# Reshaping a nanobody against Hsp31

A histidine sits on a helix of Hsp31, a molecular chaperone and glyoxalase 3 from Streptomycetaceae, amid a patch of alanines, prolines, a valine and several charged side chains. This patch is the site for a 113-residue nanobody binder.

Target sequence: MPVMPAVNAAKNVLFVLTSHDVLGRTGAPTGFHLGETAVPWHRLRADGHTVDFVSVRGGRPPVVGHDPADPAQRAFMADPDGGGRLSRTLRPEEVEPGAYAGVFFVGGHGTMWDFRGHPVLHAIGRQVYESGGVLAAICHGPAVLVDLTLSDGSHLVDGRELTAFSNASESMRGLADVVPFPLQTALEEAGASFSAARDRSPHVVVSGRLVTGQNPQSSAGLGDRMAELLLAHPERRP

Starting binder: QVQLQESGGGLVQAGGSLRLSCAASGNIESLYTMGWYRQAPGKEREFVAAIIYRTITEYADSVKGRFTISRDNAKNTVYLQMNSLKPEDTAVYYCASNGRTYWGQGTQVTVSS

Backbone model:
Amino acid sequence: MPVMPAVNAAKNVLFVLTSHDVLGRTGAPTGFHLGETAVPWHRLRADGHTVDFVSVRGGRPPVVGHDPADPAQRAFMADPDGGGRLSRTLRPEEVEPGAYAGVFFVGGHGTMWDFRGHPVLHAIGRQVYESGGVLAAICHGPAVLVDLTLSDGSHLVDGRELTAFSNASESMRGLADVVPFPLQTALEEAGASFSAARDRSPHVVVSGRLVTGQNPQSSAGLGDRMAELLLAHPERRP
Amino acid sequence: QVQLQESGGGLVQAGGSLRLSCAASGNIESLYTMGWYRQAPGKEREFVAAIIYRTITEYADSVKGRFTISRDNAKNTVYLQMNSLKPEDTAVYYCASNGRTYWGQGTQVTVSS
């Protein structure tokens, strides 16, 4: 009788949060998006997975997208393994990539300043992805993918379908001249096949083990696709 | 667009029970939270209970131990079982989803003393 594989075996997933708190020359606050964090977190916890948090500077990262009336955000913030861990997030150098079956780059405009070109975030993403893990990113979190190269020097996104916060959505926010670069354009220049839905519509794209979501409305769908991929992939040996 | 339809309200004596239902239709693949709020005359709408995905439930303190929320994923329907009802539970009960993005039209619950 074959031993059943550990179909529902718990896996550890790393959530990566921006530490950047100022929206460029506007001076307005920015940070990581709480809804884009809490919703996929709940989906993964429903399957028994654990989540660790890292932010670019460690400690307490800046947050946006608070909705205290949202039960999902309230439950997340009240959970010692969720919101309770946000005051003491890991620094990137403290992360052991081999401990994770997936890595999720959470959105928020702050990512546009501190995700792109970050050598340790790139190393984390590369190692998790090349070990057979899931790499996910939502909204502006795909900023990390623009310059992310694999061990052979190729761009991870070259020839891959994906989405992110679109040029159209950025223009509708009046922020095209505020962000350091046009995210969609930068991803296309790295070789990605970009698609987008209408502004504020959910849109999730799966390309092998790469999962991307366009906007906060895509959080539930992104969580579902991550959970499905984590279930479908064979477990990695340490 | 998501549409929410409540049912199951009515008149009940104190100490009695009611079961509310909320059926969701439309673009339901985007839903991650379904739950209940209530509004008594002259008061603000207040949170009652929610279920997040399939397993995580949250309750207002005033209803813990008396109300139970559950979900039938095949029918995309959420239920609120209300036991040991008190006159203070009298309100219009609204189904809501995704952090109060979508709302039903409400169902009246009246608890007589």
């Amino acid at each position: 009788m074959p031993v059943m594989p550990a179909v529902n075996a718990a896996k550890n997933v790393l959530f990566v949060l921006t530490s950047h708190d100022v929206l460029g020359r506007t001076g307005a606050p920015t940070g990581f998006h709480l809804g884009e964090t809490a919703v996929p977190w709940h989906r993964l916890r429903a399957d028994g997975h654990t989540v660790d948090f890292v932010s670019v500077r460690g400690g307490r990262p800046p947050v946006v997208g608070h909705d205290p009336a949202d039960p999902a955000q309230r439950a997340f913030m009240a959970d010692p393994d969720g919101g309770g861990r946000l005051s003491r997030t890991l620094r990137p150098e403290e992360v052991e990539p081999g401990a994770y079956a997936g890595v999720f780059f959470v959105g928020g405009h702050g990512t546009m300043w501190d995700f792109r070109g970050h050598p340790v975030l790139h190393a984390i993403g590369r190692q998790v992805y090349e070990s057979g893990g899931v790499l996910a990113a939502i909204c502006h979190g795909p900023a990390v993918l623009v310059d992310l190269t694999l061990s052979d020097g190729s761009h991870l996104v070259d020839g891959r379908e994906l989405t992110a916060f679109s040029n159209a959505s950025e223009s509708m926010r009046g922020l095209a001249d505020v962000v350091p670069f046009p995210l969609q354009t930068a991803l296309e220049e790295a070789g990605a096949s970009f698609s987008a839905a209408r502004d504020r519509s959910p849109h999730v794209v799966v390309s092998g083990r790469l999962v991307t979501g366009q906007n906060p409305q895509s959080s539930a769908g992104l969580g579902d696709r991550m959970a499905e991929l984590l279930l479908a992939h064979p477990e990695r040996r340490p | 667009q998501v549409q929410l339809q409540e049912s199951g309200g009515g008149l009940v004596q104190a100490g009695g029970s009611l079961r509310l239902s909320c059926a969701a239709s439309g673009n339901i693949e985007s839903l991650y939270t379904m739950g209940w709020y209530r509004q008594a005359p002259g008061k603000e709408r207040e949170f009652v209970a929610a279920i997040i995905y399939r397993t995580i439930t949250e309750y207002a303190d005033s209803v813990k131990g008396r109300f139970t929320i559950s979900r039938d994923n095949a029918k995309n329907t959420v239920y609120l079982q209300m036991n040991s009802l008190k006159p203070e539970d009298t309100a219009v009960y609204y189904c809501a989803s995704n952090g109060r993005t979508y709302w039903g039209q409400g169902t009246q619950v009246t608890v007589s003393s």

Nothing is measured in a lab: every structure and every effect is a computed prediction. Each mutant is compared with the baseline, the best design so far. Numbering runs sequentially along each chain, not by an antibody scheme, and residues are the binder's unless assigned to the target.

## 1. Y32L

Q: Tyr32 in CDR1 rests against target Val39, Ala72 and Ala220 and hydrogen-bonds to target Asp70. Is predicted binding lower or higher after Y32L?

A: Lower. The binder can no longer be placed reliably. Leucine is hydrophobic but lacks tyrosine's reach and hydroxyl, which may both matter here.

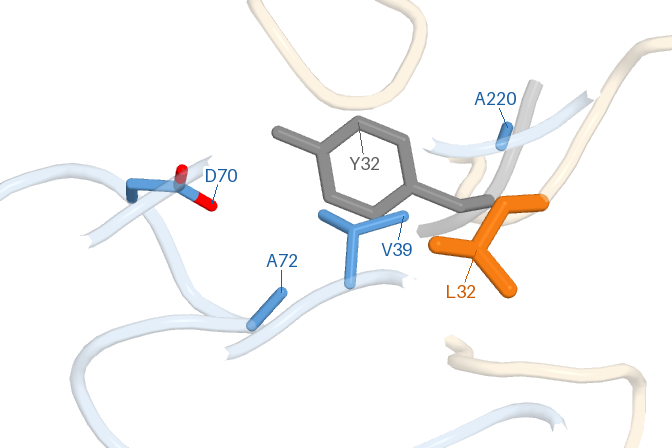
Y32L, with the old side chain gray, the new one orange, and target Val39, Asp70, Ala72 and Ala220 blue. Dashes in these pictures mark polar contacts in a single prediction; only those that persist from model to model count as bonds in the text.

## 2. E29W, S30N, Y53W

Q: In CDR1, Glu29 grazes target Asp224 and Ser30 grazes target Ala220, while Tyr53 in CDR2 lies against target Val39, His42 and Arg43. Is it true that E29W, S30N and Y53W would leave predicted binding unaffected?

A: No, it would drop. No dependable pose emerges. Two bulky tryptophans may be hard to accommodate, but no single substitution can be blamed.

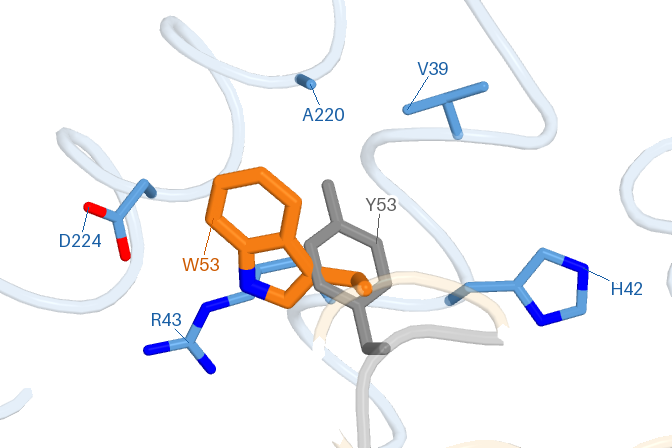
Y53W with target Val39, His42, Arg43, Ala220 and Asp224.

## 3. R54G, I56T

Q: In CDR2, Arg54 has no lasting target contact and Ile56 just brushes target His42. With R54G and I56T, is the binder predicted to become less sticky?

A: No, it is predicted to be stickier, and both substitutions join the baseline. Gly54 stays clear of the target and Thr56 skims target Ala75, which explains little. Removing a positive charge in the vicinity of target Arg43 might help.

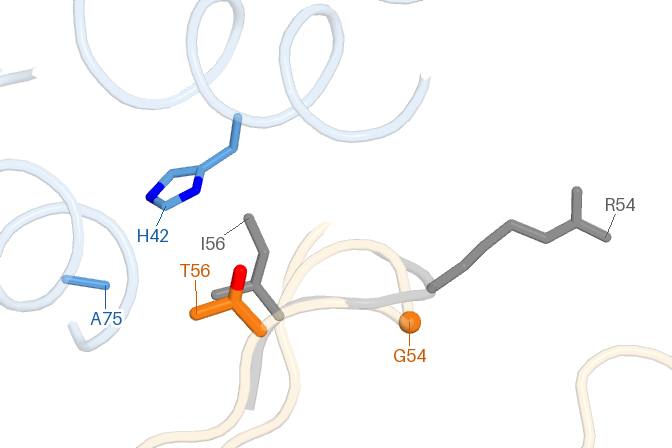
I56T and R54G with target His42 and Ala75.

## 4. E29F, Y32E

Q: Glu29 lightly touches target Asp224, and Tyr32 covers target Val39, Ala72 and Ala220. With E29F and Y32E, would the modelled binder lose grip?

A: Yes, its predicted grip would loosen sharply. Its position becomes uncertain. A carboxylate at 32 probably suits neither the nonpolar patch nor nearby target Asp70, though E29F may contribute.

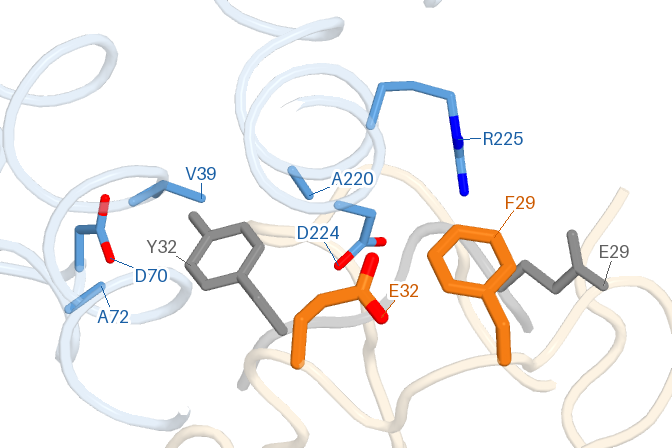
Y32E and E29F with target Val39, Asp70, Ala72, Ala220 and Asp224.

## 5. Y53R, E58D

Q: Tyr53 leans on target His42 and Arg43, and Glu58 in CDR2 on target Ala75. Is predicted binding lower or higher after Y53R and E58D?

A: Much lower. No convincing complex forms. Arg53 could be repelled by target Arg43, and the shorter Asp58 may fall short of the surface.

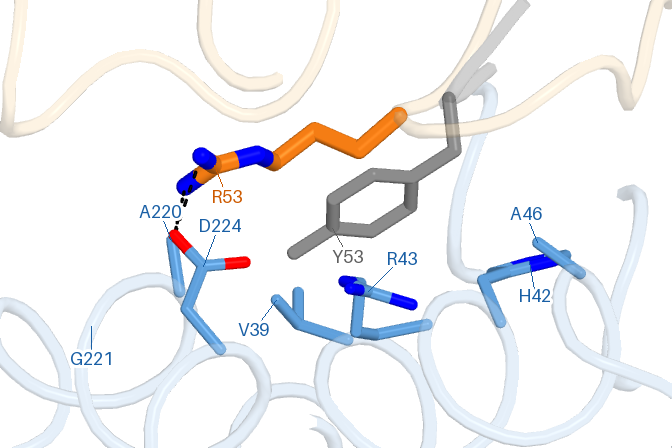
Y53R with target Val39, His42, Arg43 and Ala46.

## 6. T55V

Q: Thr55 in CDR2 only just reaches target Ala46. Is it true that T55V would leave predicted binding unaffected?

A: No, it would rise, so Val55 is kept. Its contact with target Ala46 remains light, but a methyl in place of a hydroxyl plausibly suits that nonpolar neighbor. Elsewhere, Glu58 gains a salt bridge to target Arg74, while Tyr32 eases off target Ala72 and Thr33 off target Pro71, so the benefit may be indirect.

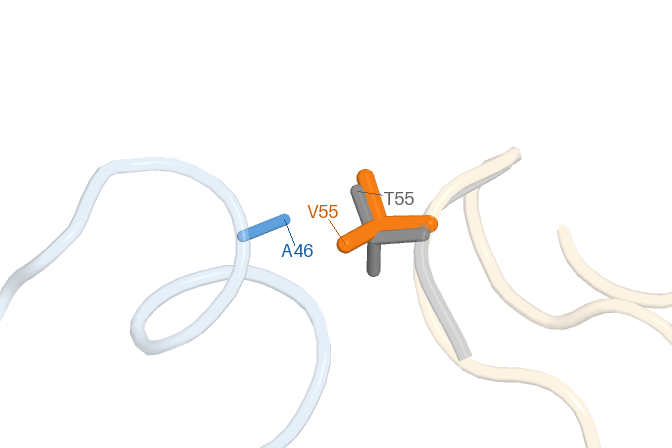
T55V with target Ala46.

## 7. T56S, G99Y

Q: Thr56 skims target His42 and Ala75, and Gly99 in CDR3 brushes target Asp70. With T56S and G99Y, is the binder predicted to become less sticky?

A: Yes, less sticky. Ser56 grazes only target His42. Tyr99 hydrogen-bonds to target Asp67 and presses on it and on target Ala69, Asp70 and Pro71. However, framework Tyr37 loses its hydrogen bond to the backbone of target Ala69, and Arg100 stops packing there. The new ring may displace more useful contacts than it adds.

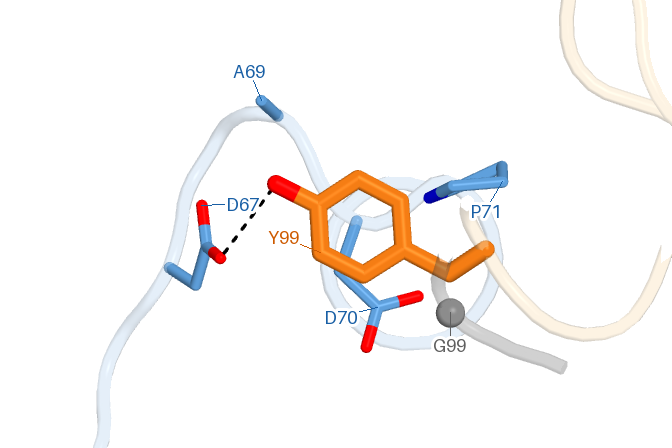
G99Y with target Asp67, Ala69, Asp70 and Pro71.

## 8. Y53S, G54R, R100G

Q: Tyr53 meets target His42 and Arg43, Gly54 has no regular partner, and Arg100 in CDR3 forms a salt bridge with target Asp67 and rests on target Ala69. With Y53S, G54R and R100G, would the modelled binder lose grip?

A: Yes, its predicted grip would loosen. Ser53 retains only target His42, Arg54 brings like charge near target Arg43, and Gly100 holds nothing. Glu58's salt bridge also goes. These costs seem to outweigh the contacts gained by Tyr32 with target Asp70 and Ala72, and by Ile52 with target Pro71.

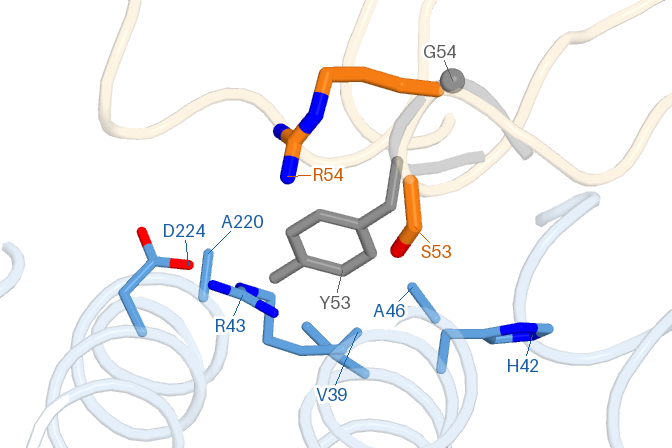
Y53S and G54R with target Val39, His42, Arg43 and Ala46.

## 9. L31I

Q: Leu31 in CDR1 makes no consistent contact with the target. Is predicted binding lower or higher after L31I?

A: Lower. Ile31 finds no partner either, and the salt bridge from Glu58 to target Arg74 disappears. Branching closer to the backbone might shift the loop, but local contacts offer no explanation.

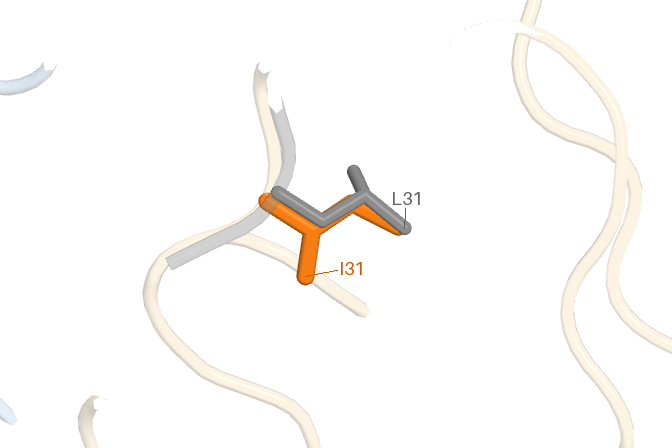
L31I, with no target residue close enough to draw.

## 10. Y32N

Q: Tyr32 now sits against target Val39 and Ala220. Is it true that Y32N would leave predicted binding unaffected?

A: No, it would drop. Asn32 keeps target Ala220 but loses target Val39. A short polar amide probably cannot span this patch as the ring does.

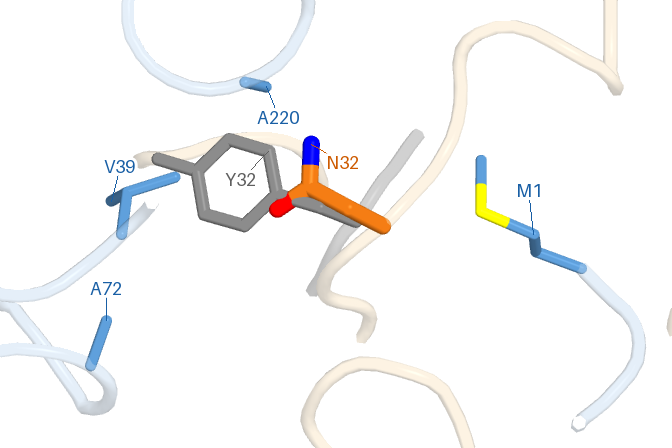
Y32N with target Met1, Val39, Ala72 and Ala220.

## 11. Y53L, V55T, E58Y

Q: Tyr53 lies on target His42 and Arg43, and Val55 grazes target Ala46. Glu58 contacts target Arg74 and Ala75, pairing with the arginine's charge. With Y53L, V55T and E58Y, is the binder predicted to become less sticky?

A: Yes, far less sticky. No trustworthy pose remains. The mutant removes the ring at 53, reverses a favorable substitution and gives up the charge at 58, any of which could contribute.

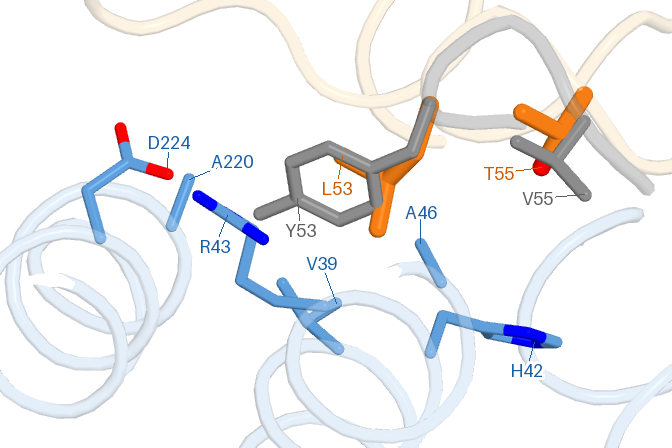
Y53L and V55T with target Val39, His42, Arg43 and Ala46.

## 12. E29Y, Y53R, G99S

Q: Glu29 now has no stable contact, Tyr53 rests on target His42 and Arg43, and Gly99 skims target Asp70. With E29Y, Y53R and G99S, would the modelled binder lose grip?

A: Yes, its predicted grip would loosen greatly. Its placement is unresolved. As in mutant 5, an arginine facing target Arg43 is a suspect, though it is never tested alone.

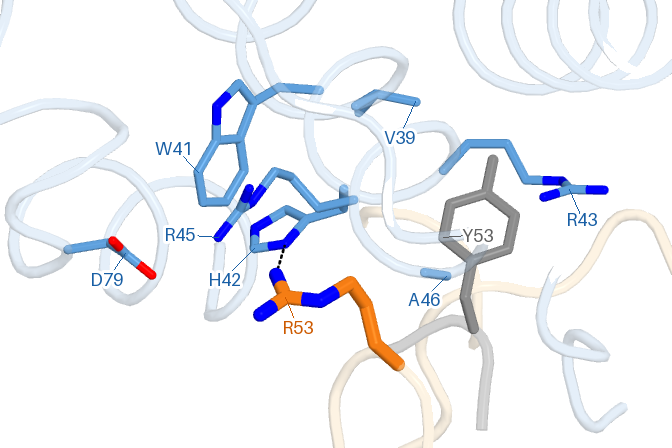
Y53R with target Val39, Trp41, His42, Arg43 and Arg45.

## 13. Y53V, Y59F

Q: Tyr53 contacts target His42 and Arg43, while Tyr59 in CDR2 brushes target Arg74. Is predicted binding lower or higher after Y53V and Y59F?

A: Much lower. The binder finds no reliable position. Valine is probably too short to replace the ring at 53, although losing Tyr59's hydroxyl could also matter.

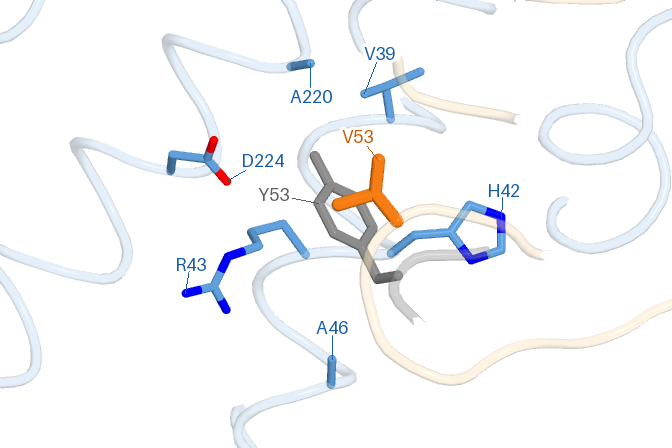
Y53V with target Val39, His42, Arg43 and Ala46.

## 14. Y53L

Q: Tyr53 presses against target His42 and Arg43. Is it true that Y53L alone would leave predicted binding unaffected?

A: No, it would drop steeply. This one substitution is enough to leave the pose in doubt. Hydrophobicity alone seems insufficient: a flat aromatic ring can lie against histidine and arginine in a way that leucine cannot.

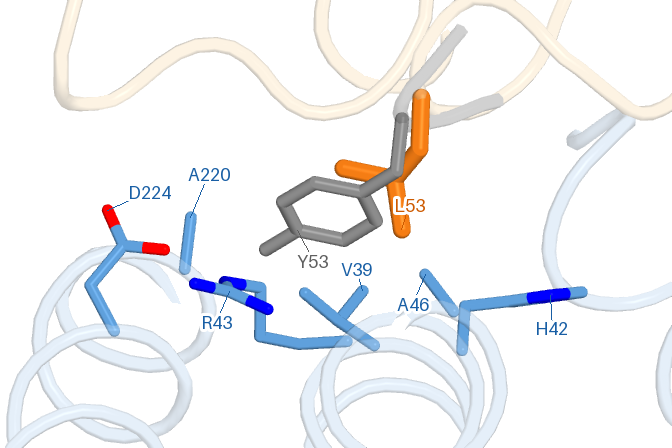
Y53L with target Val39, His42, Arg43 and Ala46.

## 15. I52D, G99S

Q: Ile52 in CDR2 nestles against target His42 and Ala72, and Gly99 grazes target Asp70. With I52D and G99S, is the binder predicted to become less sticky?

A: Yes, far less sticky. No clear binding arrangement emerges. Burying aspartate's charge where isoleucine sits is likely costly, but G99S cannot be cleared of blame.

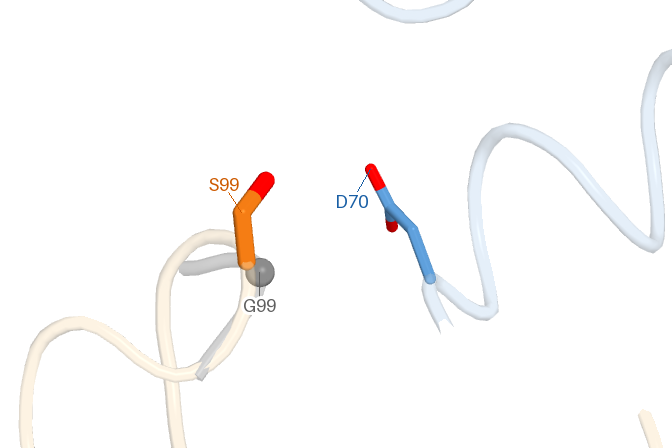
G99S with target Asp70, the mutant laid onto the earlier design's pose.

## 16. Y32L

Q: In the current baseline, Tyr32 leans on target Val39 and Ala220. If Y32L were made here, would the modelled binder lose grip?

A: Yes, its predicted grip would loosen drastically. As in mutant 1, the pose is uncertain, suggesting that the CDR2 improvements do not make this tyrosine dispensable.

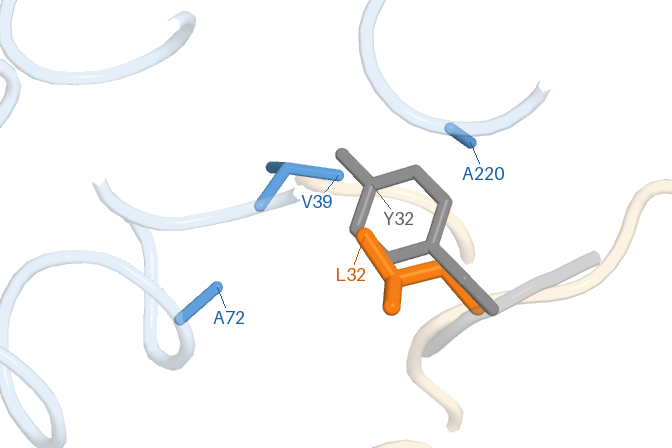
Y32L with target Val39, Ala72 and Ala220.

## 17. I28T, L31I, T33S

Q: In CDR1, Ile28 and Leu31 lack lasting target contacts, and Thr33 lightly touches target Pro71 and Ala72. Is predicted binding lower or higher after I28T, L31I and T33S?

A: Higher, and all three are kept. Thr28 and Ile31 stay off the target, and Ser33 brushes target Pro71. Tyr32 now packs against target Asp70 and Ala72 and regains its hydrogen bond to the aspartate. Framework Phe47 comes away from target Arg74, and Arg100 loses its salt bridge to target Asp67. The trio may seat Tyr32 better. L31I alone is unfavorable, so its companions apparently offset or alter its effect.

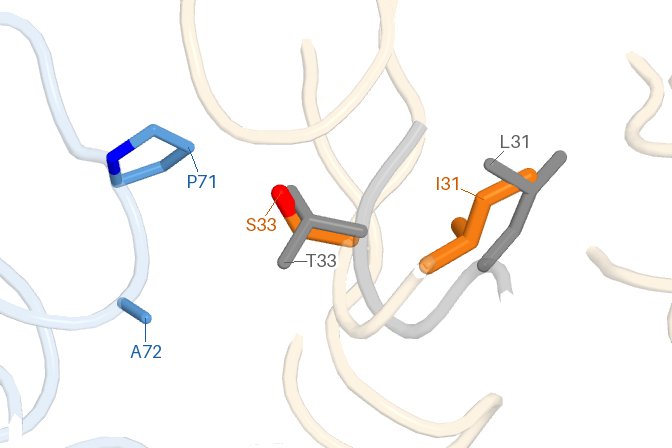
T33S and L31I with target Pro71 and Ala72.

## The resulting design

Mutant 17 is the best overall, carrying I28T, L31I, T33S, R54G, T55V and I56T. Its predicted binding is far better than that of the starting binder, with moderate confidence in the modelled interface.

Final binder: QVQLQESGGGLVQAGGSLRLSCAASGNTESIYSMGWYRQAPGKEREFVAAIIYGVTTEYADSVKGRFTISRDNAKNTVYLQMNSLKPEDTAVYYCASNGRTYWGQGTQVTVSS

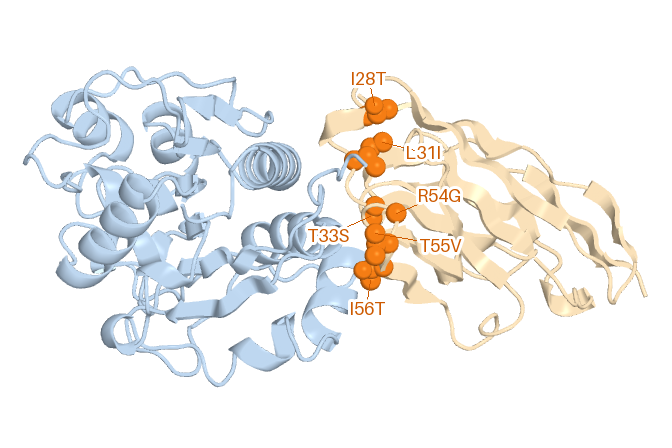
The whole final complex, with the target pale blue, the binder pale orange, and side chains that differ from the start as orange spheres.

## What this target wants

The predictions favor two tyrosines at the heart of the interface. Tyr32 spans target Val39, Ala72 and Ala220 and hydrogen-bonds to target Asp70, while Tyr53 lies against target Val39, His42 and Arg43. Every mutant replacing either fares worse.

Around them, the favored design has nonpolar side chains: Ala50 on target Pro71, Ile52 on target His42, Pro71 and Ala72, and Val55 on target Ala46. Glu58 supplies a long acidic side chain for target Arg74. Arg100 rests on target Ala69, though its salt bridge appears dispensable.

The predictions discourage positive charge at 53 or 54, negative charge at 32 or 52, and bulk at 99, although these lessons all come from combined substitutions. The computed gains come from smaller or similarly sized side chains around the edge of the interface, with both tyrosines left in place.